Student: Which residue stands out at this site?

Tutor: A phenylalanine on a strand of the target, a bacterial alpha-L-rhamnosidase C-terminal domain-containing protein. Its ring lies among other hydrophobic side chains.

Student: The target sequence is MVRRSHTYVLALNELWSGEFESEPYEVSWAGEALIFVRTLWSEGLETAQARVQISPDGVHWCDEGSIVELVPAPGMTFQRVDRFGGWLRLAGTLPAGASVKAIAYVVAKE

Our starting nanobody, numbered sequentially, is EVQLVESGGGVVQPGGSLRLSCVASRIIDRLEVAAWYRQTPGNQRDWLATIISEEVKLYADSVKGRFTVSRDNAKNTVYLQMNSLRPEDTALYYCRDFWRGYWGQGTLVTVSS

Where do they meet?

Tutor: That phenylalanine, target Phe36, meets binder Val33 in CDR1, Ile52 in CDR2 and Phe98 in CDR3. All structures and binding changes here come from computation, not measurement.

Student: What does the first step, Y59F/F98V/G101R, do to the nanobody?

Tutor: Predicted affinity is far lower, with no reliable pose. Binder Phe98 covers target Leu34, Phe36 and Phe78, and valine is probably too small to replace it, though the other substitutions may contribute.

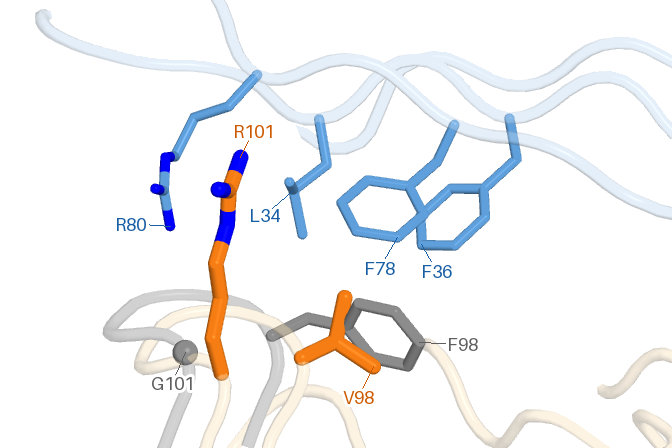
F98V and G101R near target Leu34, Phe36, Phe78 and Arg80, with old side chains gray, new ones orange and target residues blue. Dashes in these pictures mark polar contacts in a single prediction; the text goes by what most predictions agree on, which may be fewer bonds.

Student: Back on the starting design, what about R100S in CDR3?

Tutor: A predicted gain, making this the running best. Arginine pairs with target Glu32 but also sits near the positive target Arg3. Serine makes no lasting contact, so relief from repulsion may outweigh the lost salt bridge.

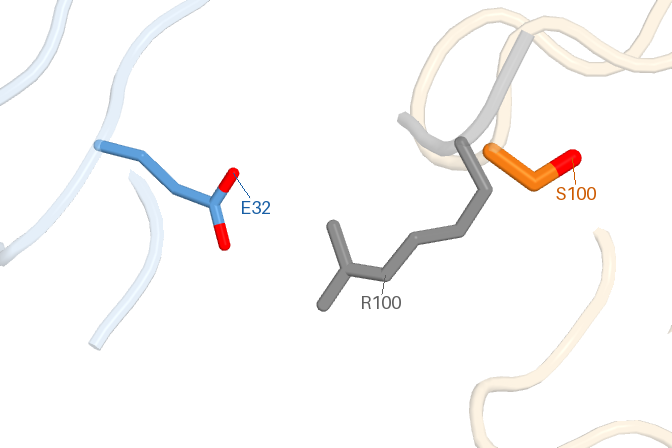
R100S beside target Glu32.

Student: With Ser100 kept, how does E32D/L58F/R96Q fare?

Tutor: It scores far below the running best. Beforehand, binder Glu32 hydrogen-bonds to target Ser5, Leu58 touches target Met76 and Tyr105, and Arg96 lies against target Phe78. The variant has no trustworthy pose to show which change matters.

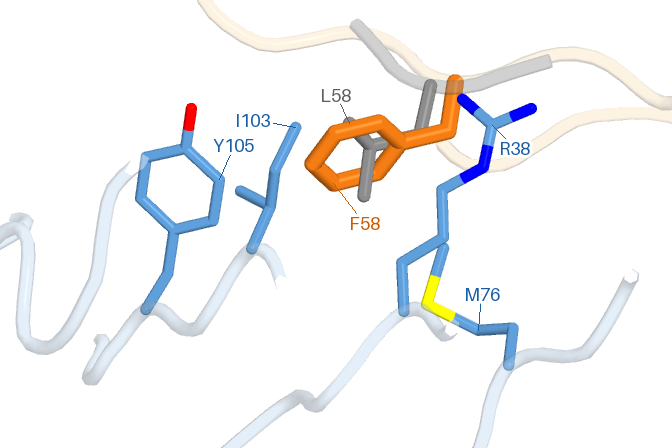
L58F with target Arg38, Met76 and Tyr105.

Student: And T50I/I52L/V56F, all in CDR2?

Tutor: A large predicted gain, and all three carry forward. Ile50 adds target Phe36 to threonine's contact with Met76. Leu52 keeps target Phe36 and Tyr105 while trading Thr7 for Val107. Phe56 reaches beyond target Tyr105 to Thr7 and Val9. Together they plausibly bury more hydrophobic surface.

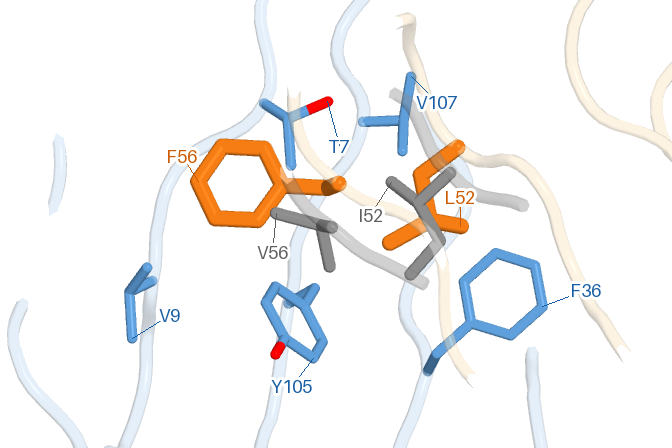
I52L and V56F against target Thr7, Val9, Phe36, Tyr105 and Val107.

Student: What happens with E32T/S53L/W99I?

Tutor: It is far inferior by the score, and its placement is uncertain. Binder Trp99 spans target Glu32, Ala33, Leu34, Val107 and Lys109, an area isoleucine could hardly cover. Binder positions 32 and 53 change too, so tryptophan's role isn't isolated.

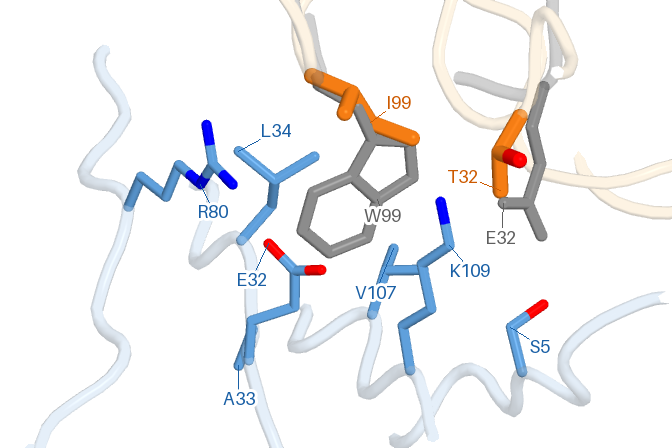
W99I and E32T, overlaid on the earlier pose, near target Ser5, Leu34, Val107 and Lys109.

Student: How about R30K/R96G/F98R?

Tutor: Predicted affinity is much lower, without a dependable pose. Binder Arg30 only grazes target Val2. Likelier causes are removing the side chain against target Phe78 and putting a charge where binder Phe98 fills a hydrophobic patch.

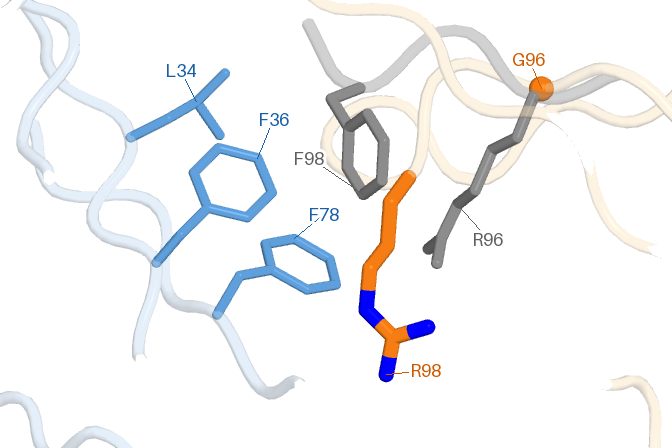
F98R and R96G, overlaid on the earlier pose, with target Leu34, Phe36 and Phe78.

Student: What comes of S53A/F56W/L58F?

Tutor: A large predicted loss. Trp56 keeps target Val9 and Tyr105 but loses Thr7, Phe58 still meets target Tyr105, and Ala53 makes only glancing contact. Binder Leu52 leaves target Phe36, suggesting that the bigger rings disturb the loop's fit.

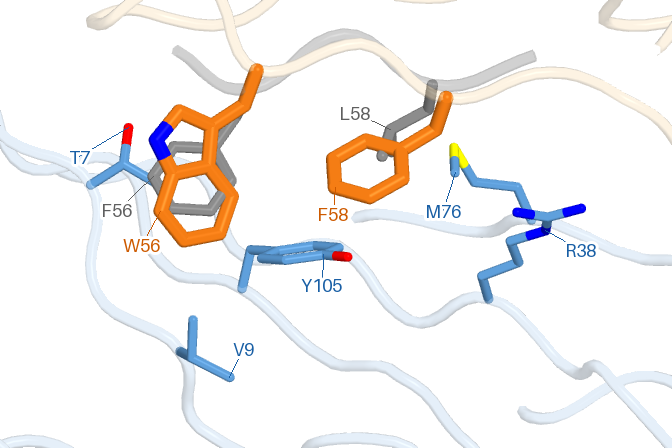
F56W and L58F near target Thr7, Val9, Met76 and Tyr105.

Student: And L52Y/F56L/L58F?

Tutor: That scores well below the running best and yields no convincing pose. Tyrosine may crowd Leu52's place among target Phe36, Tyr105 and Val107, while leucine offers less surface than Phe56.

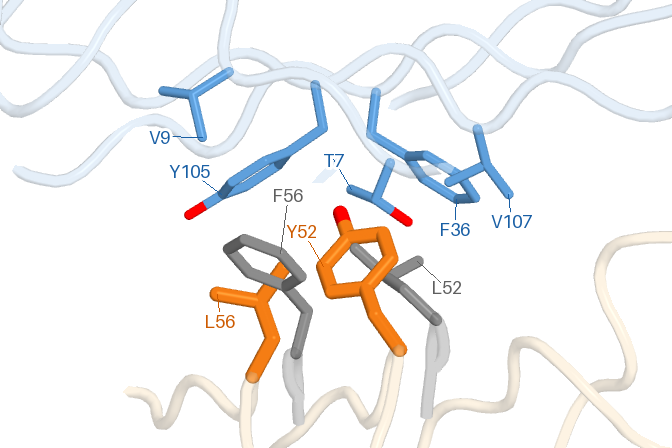
L52Y and F56L with target Thr7, Val9, Phe36, Tyr105 and Val107.

Student: Where does V33T/E55D/L58I land?

Tutor: It is superior by the score and becomes the running best. Thr33 keeps target Leu34 and Phe36 but gives up Val107, Ile58 stays on target Tyr105, and position 55 has no steady partner either way. Target Thr7 gains packing from binder Leu52 and a hydrogen bond from Ser53. That may explain the result, though no single substitution can be credited.

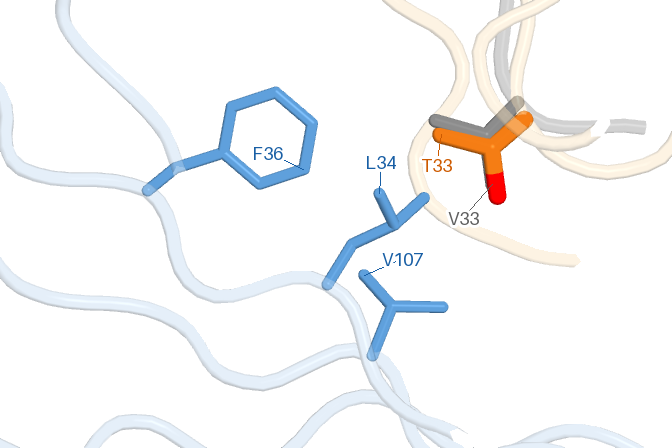
V33T beside target Leu34, Phe36 and Val107.

Student: From there, what does S53E do alone?

Tutor: Predicted affinity is sharply lower. Glutamate exchanges the hydrogen bond to target Thr7 for one to Ser5 and touches Val107, while binder Glu32 shifts from target Ser5 to Lys109. Despite the new contacts, a long, charged side chain seems ill suited here.

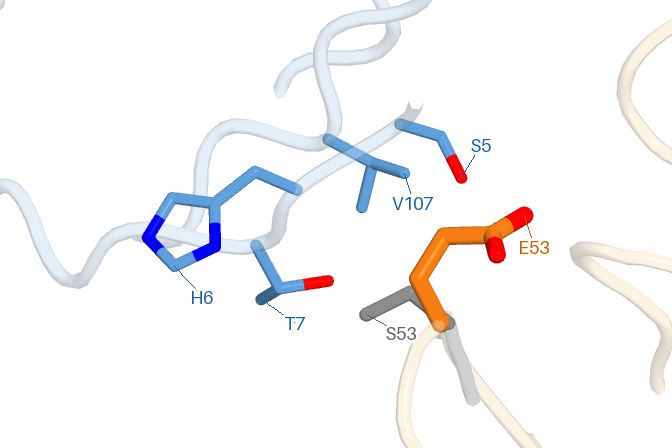
S53E near target Ser5, Thr7 and Val107.

Student: What about R96N in CDR3?

Tutor: It scores below the running best. Arginine's long side chain rests on target Phe78, and the shorter asparagine apparently cannot reach. A regained backbone hydrogen bond from binder Phe98 to target Arg80 doesn't compensate.

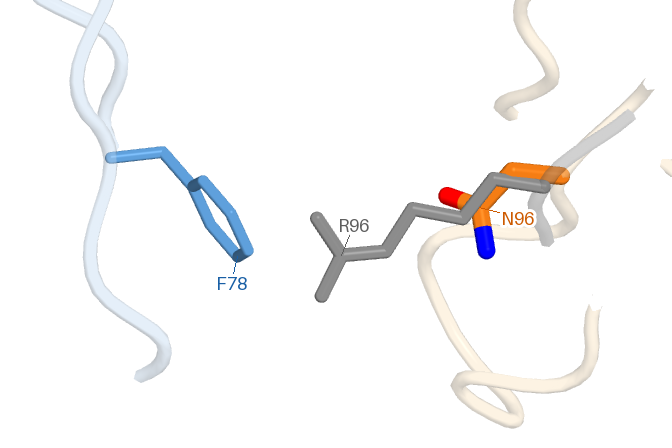
R96N beside target Phe78.

Student: And the step E32Q/R96S/F98Y?

Tutor: A heavy predicted loss, with the pose unresolved. Serine probably forfeits target Phe78 as asparagine does, and tyrosine brings a hydroxyl to a hydrophobic patch. Glutamine's share is unclear.

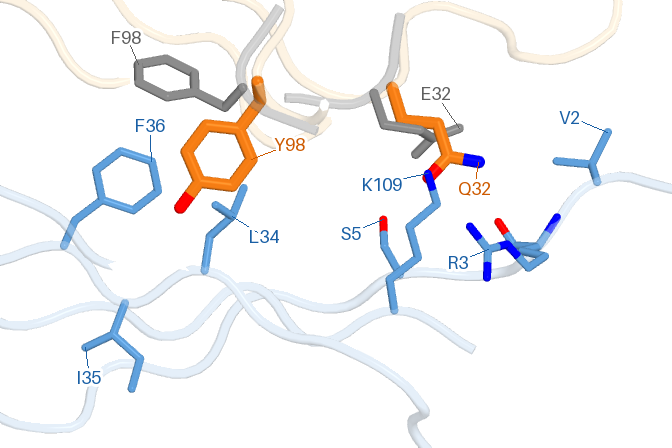
F98Y and E32Q, overlaid on the earlier pose, near target Ser5, Leu34, Phe36 and Lys109.

Student: How does R30L/L52I/S53T compare?

Tutor: By the score it is greatly inferior. Leu30 loses target Val2, Thr53 loses the bond to target Thr7, and Ile52 keeps Val107 but leaves target Thr7, Phe36 and Tyr105. Isoleucine reaches those in an earlier design, so its fit probably depends on its neighbors.

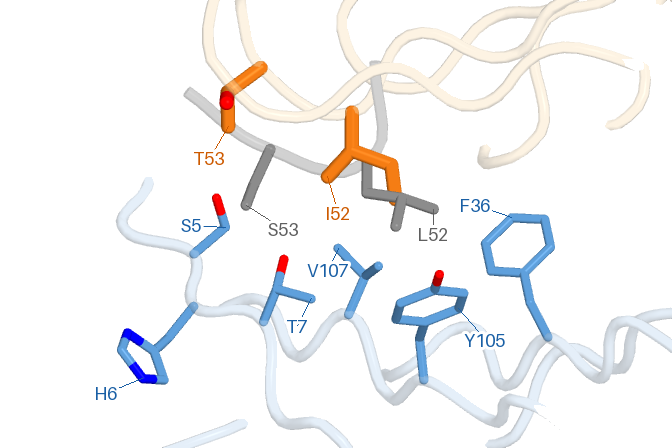
L52I and S53T with target Thr7, Phe36, Tyr105 and Val107.

Student: What does S53R give?

Tutor: Far lower predicted affinity. Arginine merely brushes target Thr7, where serine forms a hydrogen bond, and binder Glu32 again leaves target Ser5. Both charges lose here, which points to size or serine's bond more than the sign of the charge.

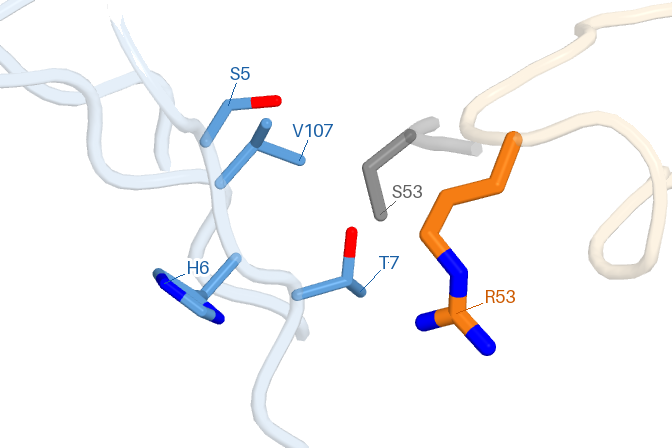
S53R near target Ser5, Thr7 and Val107.

Student: And T33V/I50T/S100N?

Tutor: It scores far below the running best. Val33 recovers target Val107, but Thr50 loses target Met76, and Asn100, like serine, finds no stable partner. The hydrogen bonds to target Ser5 and Thr7 also vanish, so the cost may extend beyond the substituted positions.

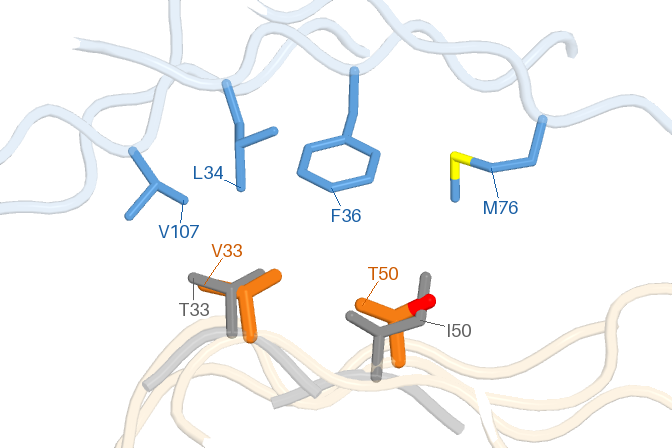
T33V and I50T with target Leu34, Phe36, Met76 and Val107.

Student: What follows from E32D/I58T/F98Y?

Tutor: A large predicted loss. Asp32 trades target Ser5 for a salt bridge with Lys109, and Thr58 adds a hydrogen bond to target Tyr105. However, Tyr98 loses target Leu34, and binder Ile50 moves from target Met76 to Phe36. The new polar contacts seem not to repay the altered packing.

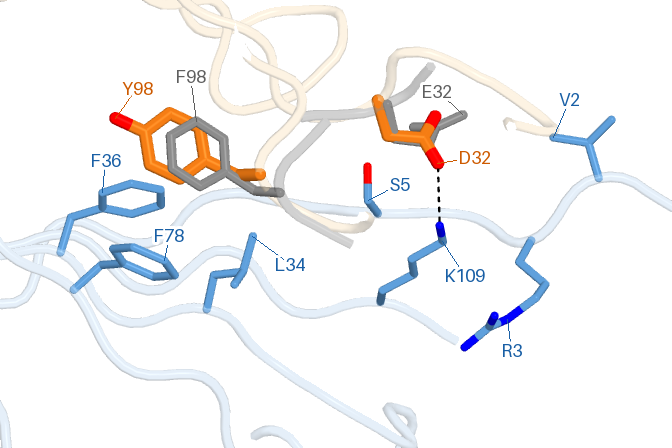
F98Y and E32D near target Ser5, Leu34, Phe36, Phe78 and Lys109.

Student: How does T33N/I50Y/F56M turn out?

Tutor: Predicted affinity is much lower. Tyr50 reaches target Phe36 as well as Met76, but Asn33 loses its packing on target Leu34 and Phe36, and Met56 misses target Val9. Binder Ser53 also loses its bond to target Thr7. Looser coverage across the strands may be responsible.

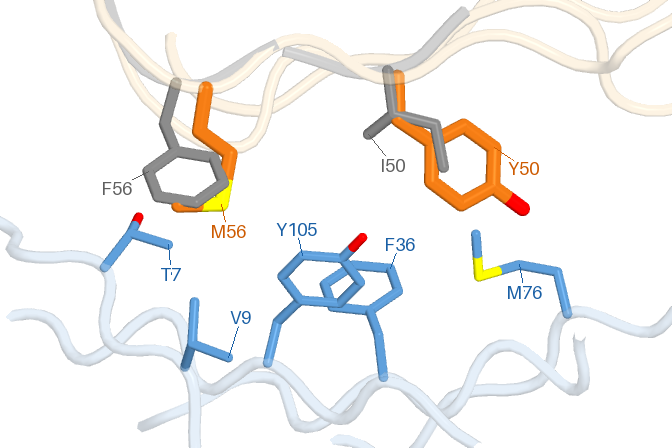
F56M and I50Y with target Thr7, Val9, Phe36, Met76 and Tyr105.

Student: Which design is best overall?

Tutor: The one combining R100S, T50I/I52L/V56F and V33T/E55D/L58I. It scores far above the start, with a confidently modelled interface. Its sequence is EVQLVESGGGVVQPGGSLRLSCVASRIIDRLETAAWYRQTPGNQRDWLAIILSEDFKIYADSVKGRFTVSRDNAKNTVYLQMNSLRPEDTALYYCRDFWSGYWGQGTLVTVSS

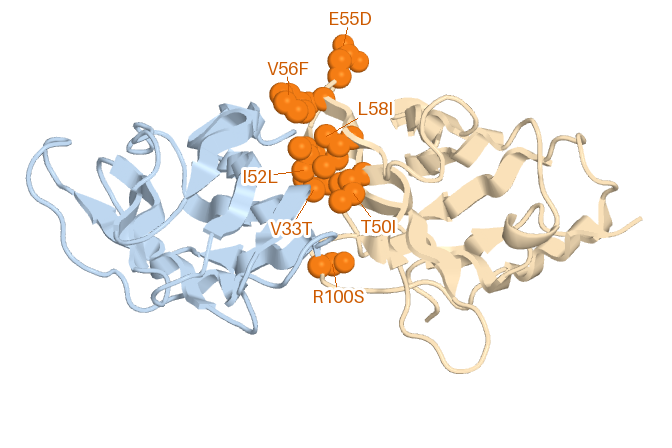
The final complex, with the target pale blue, the binder pale orange and side chains that differ from the start as orange spheres.

Student: So what does this target want from a binder?

Tutor: The predictions favor well-fitted hydrophobic cover for its strands. That means binder Phe98 over target Leu34, Phe36 and Phe78, with Thr33 alongside, and broad Trp99 beside target Leu34 and Lys109. In CDR2, it means Ile50 on target Met76, Leu52 among target Phe36, Tyr105 and Val107, and Phe56 and Ile58 against target Tyr105. Most of these preferences rest on grouped substitutions.

Around that core, the best design has binder Glu32 bonded to target Ser5, and Tyr59's backbone and Asp61 engaging target Arg38. Single substitutions support a small serine at binder position 53 facing target Thr7, and a long arginine at 96 reaching target Phe78. The predictions argue against bulky, charged residues at 53, arginine at 100 near target Arg3, and giving up hydrophobic packing for extra polar contacts.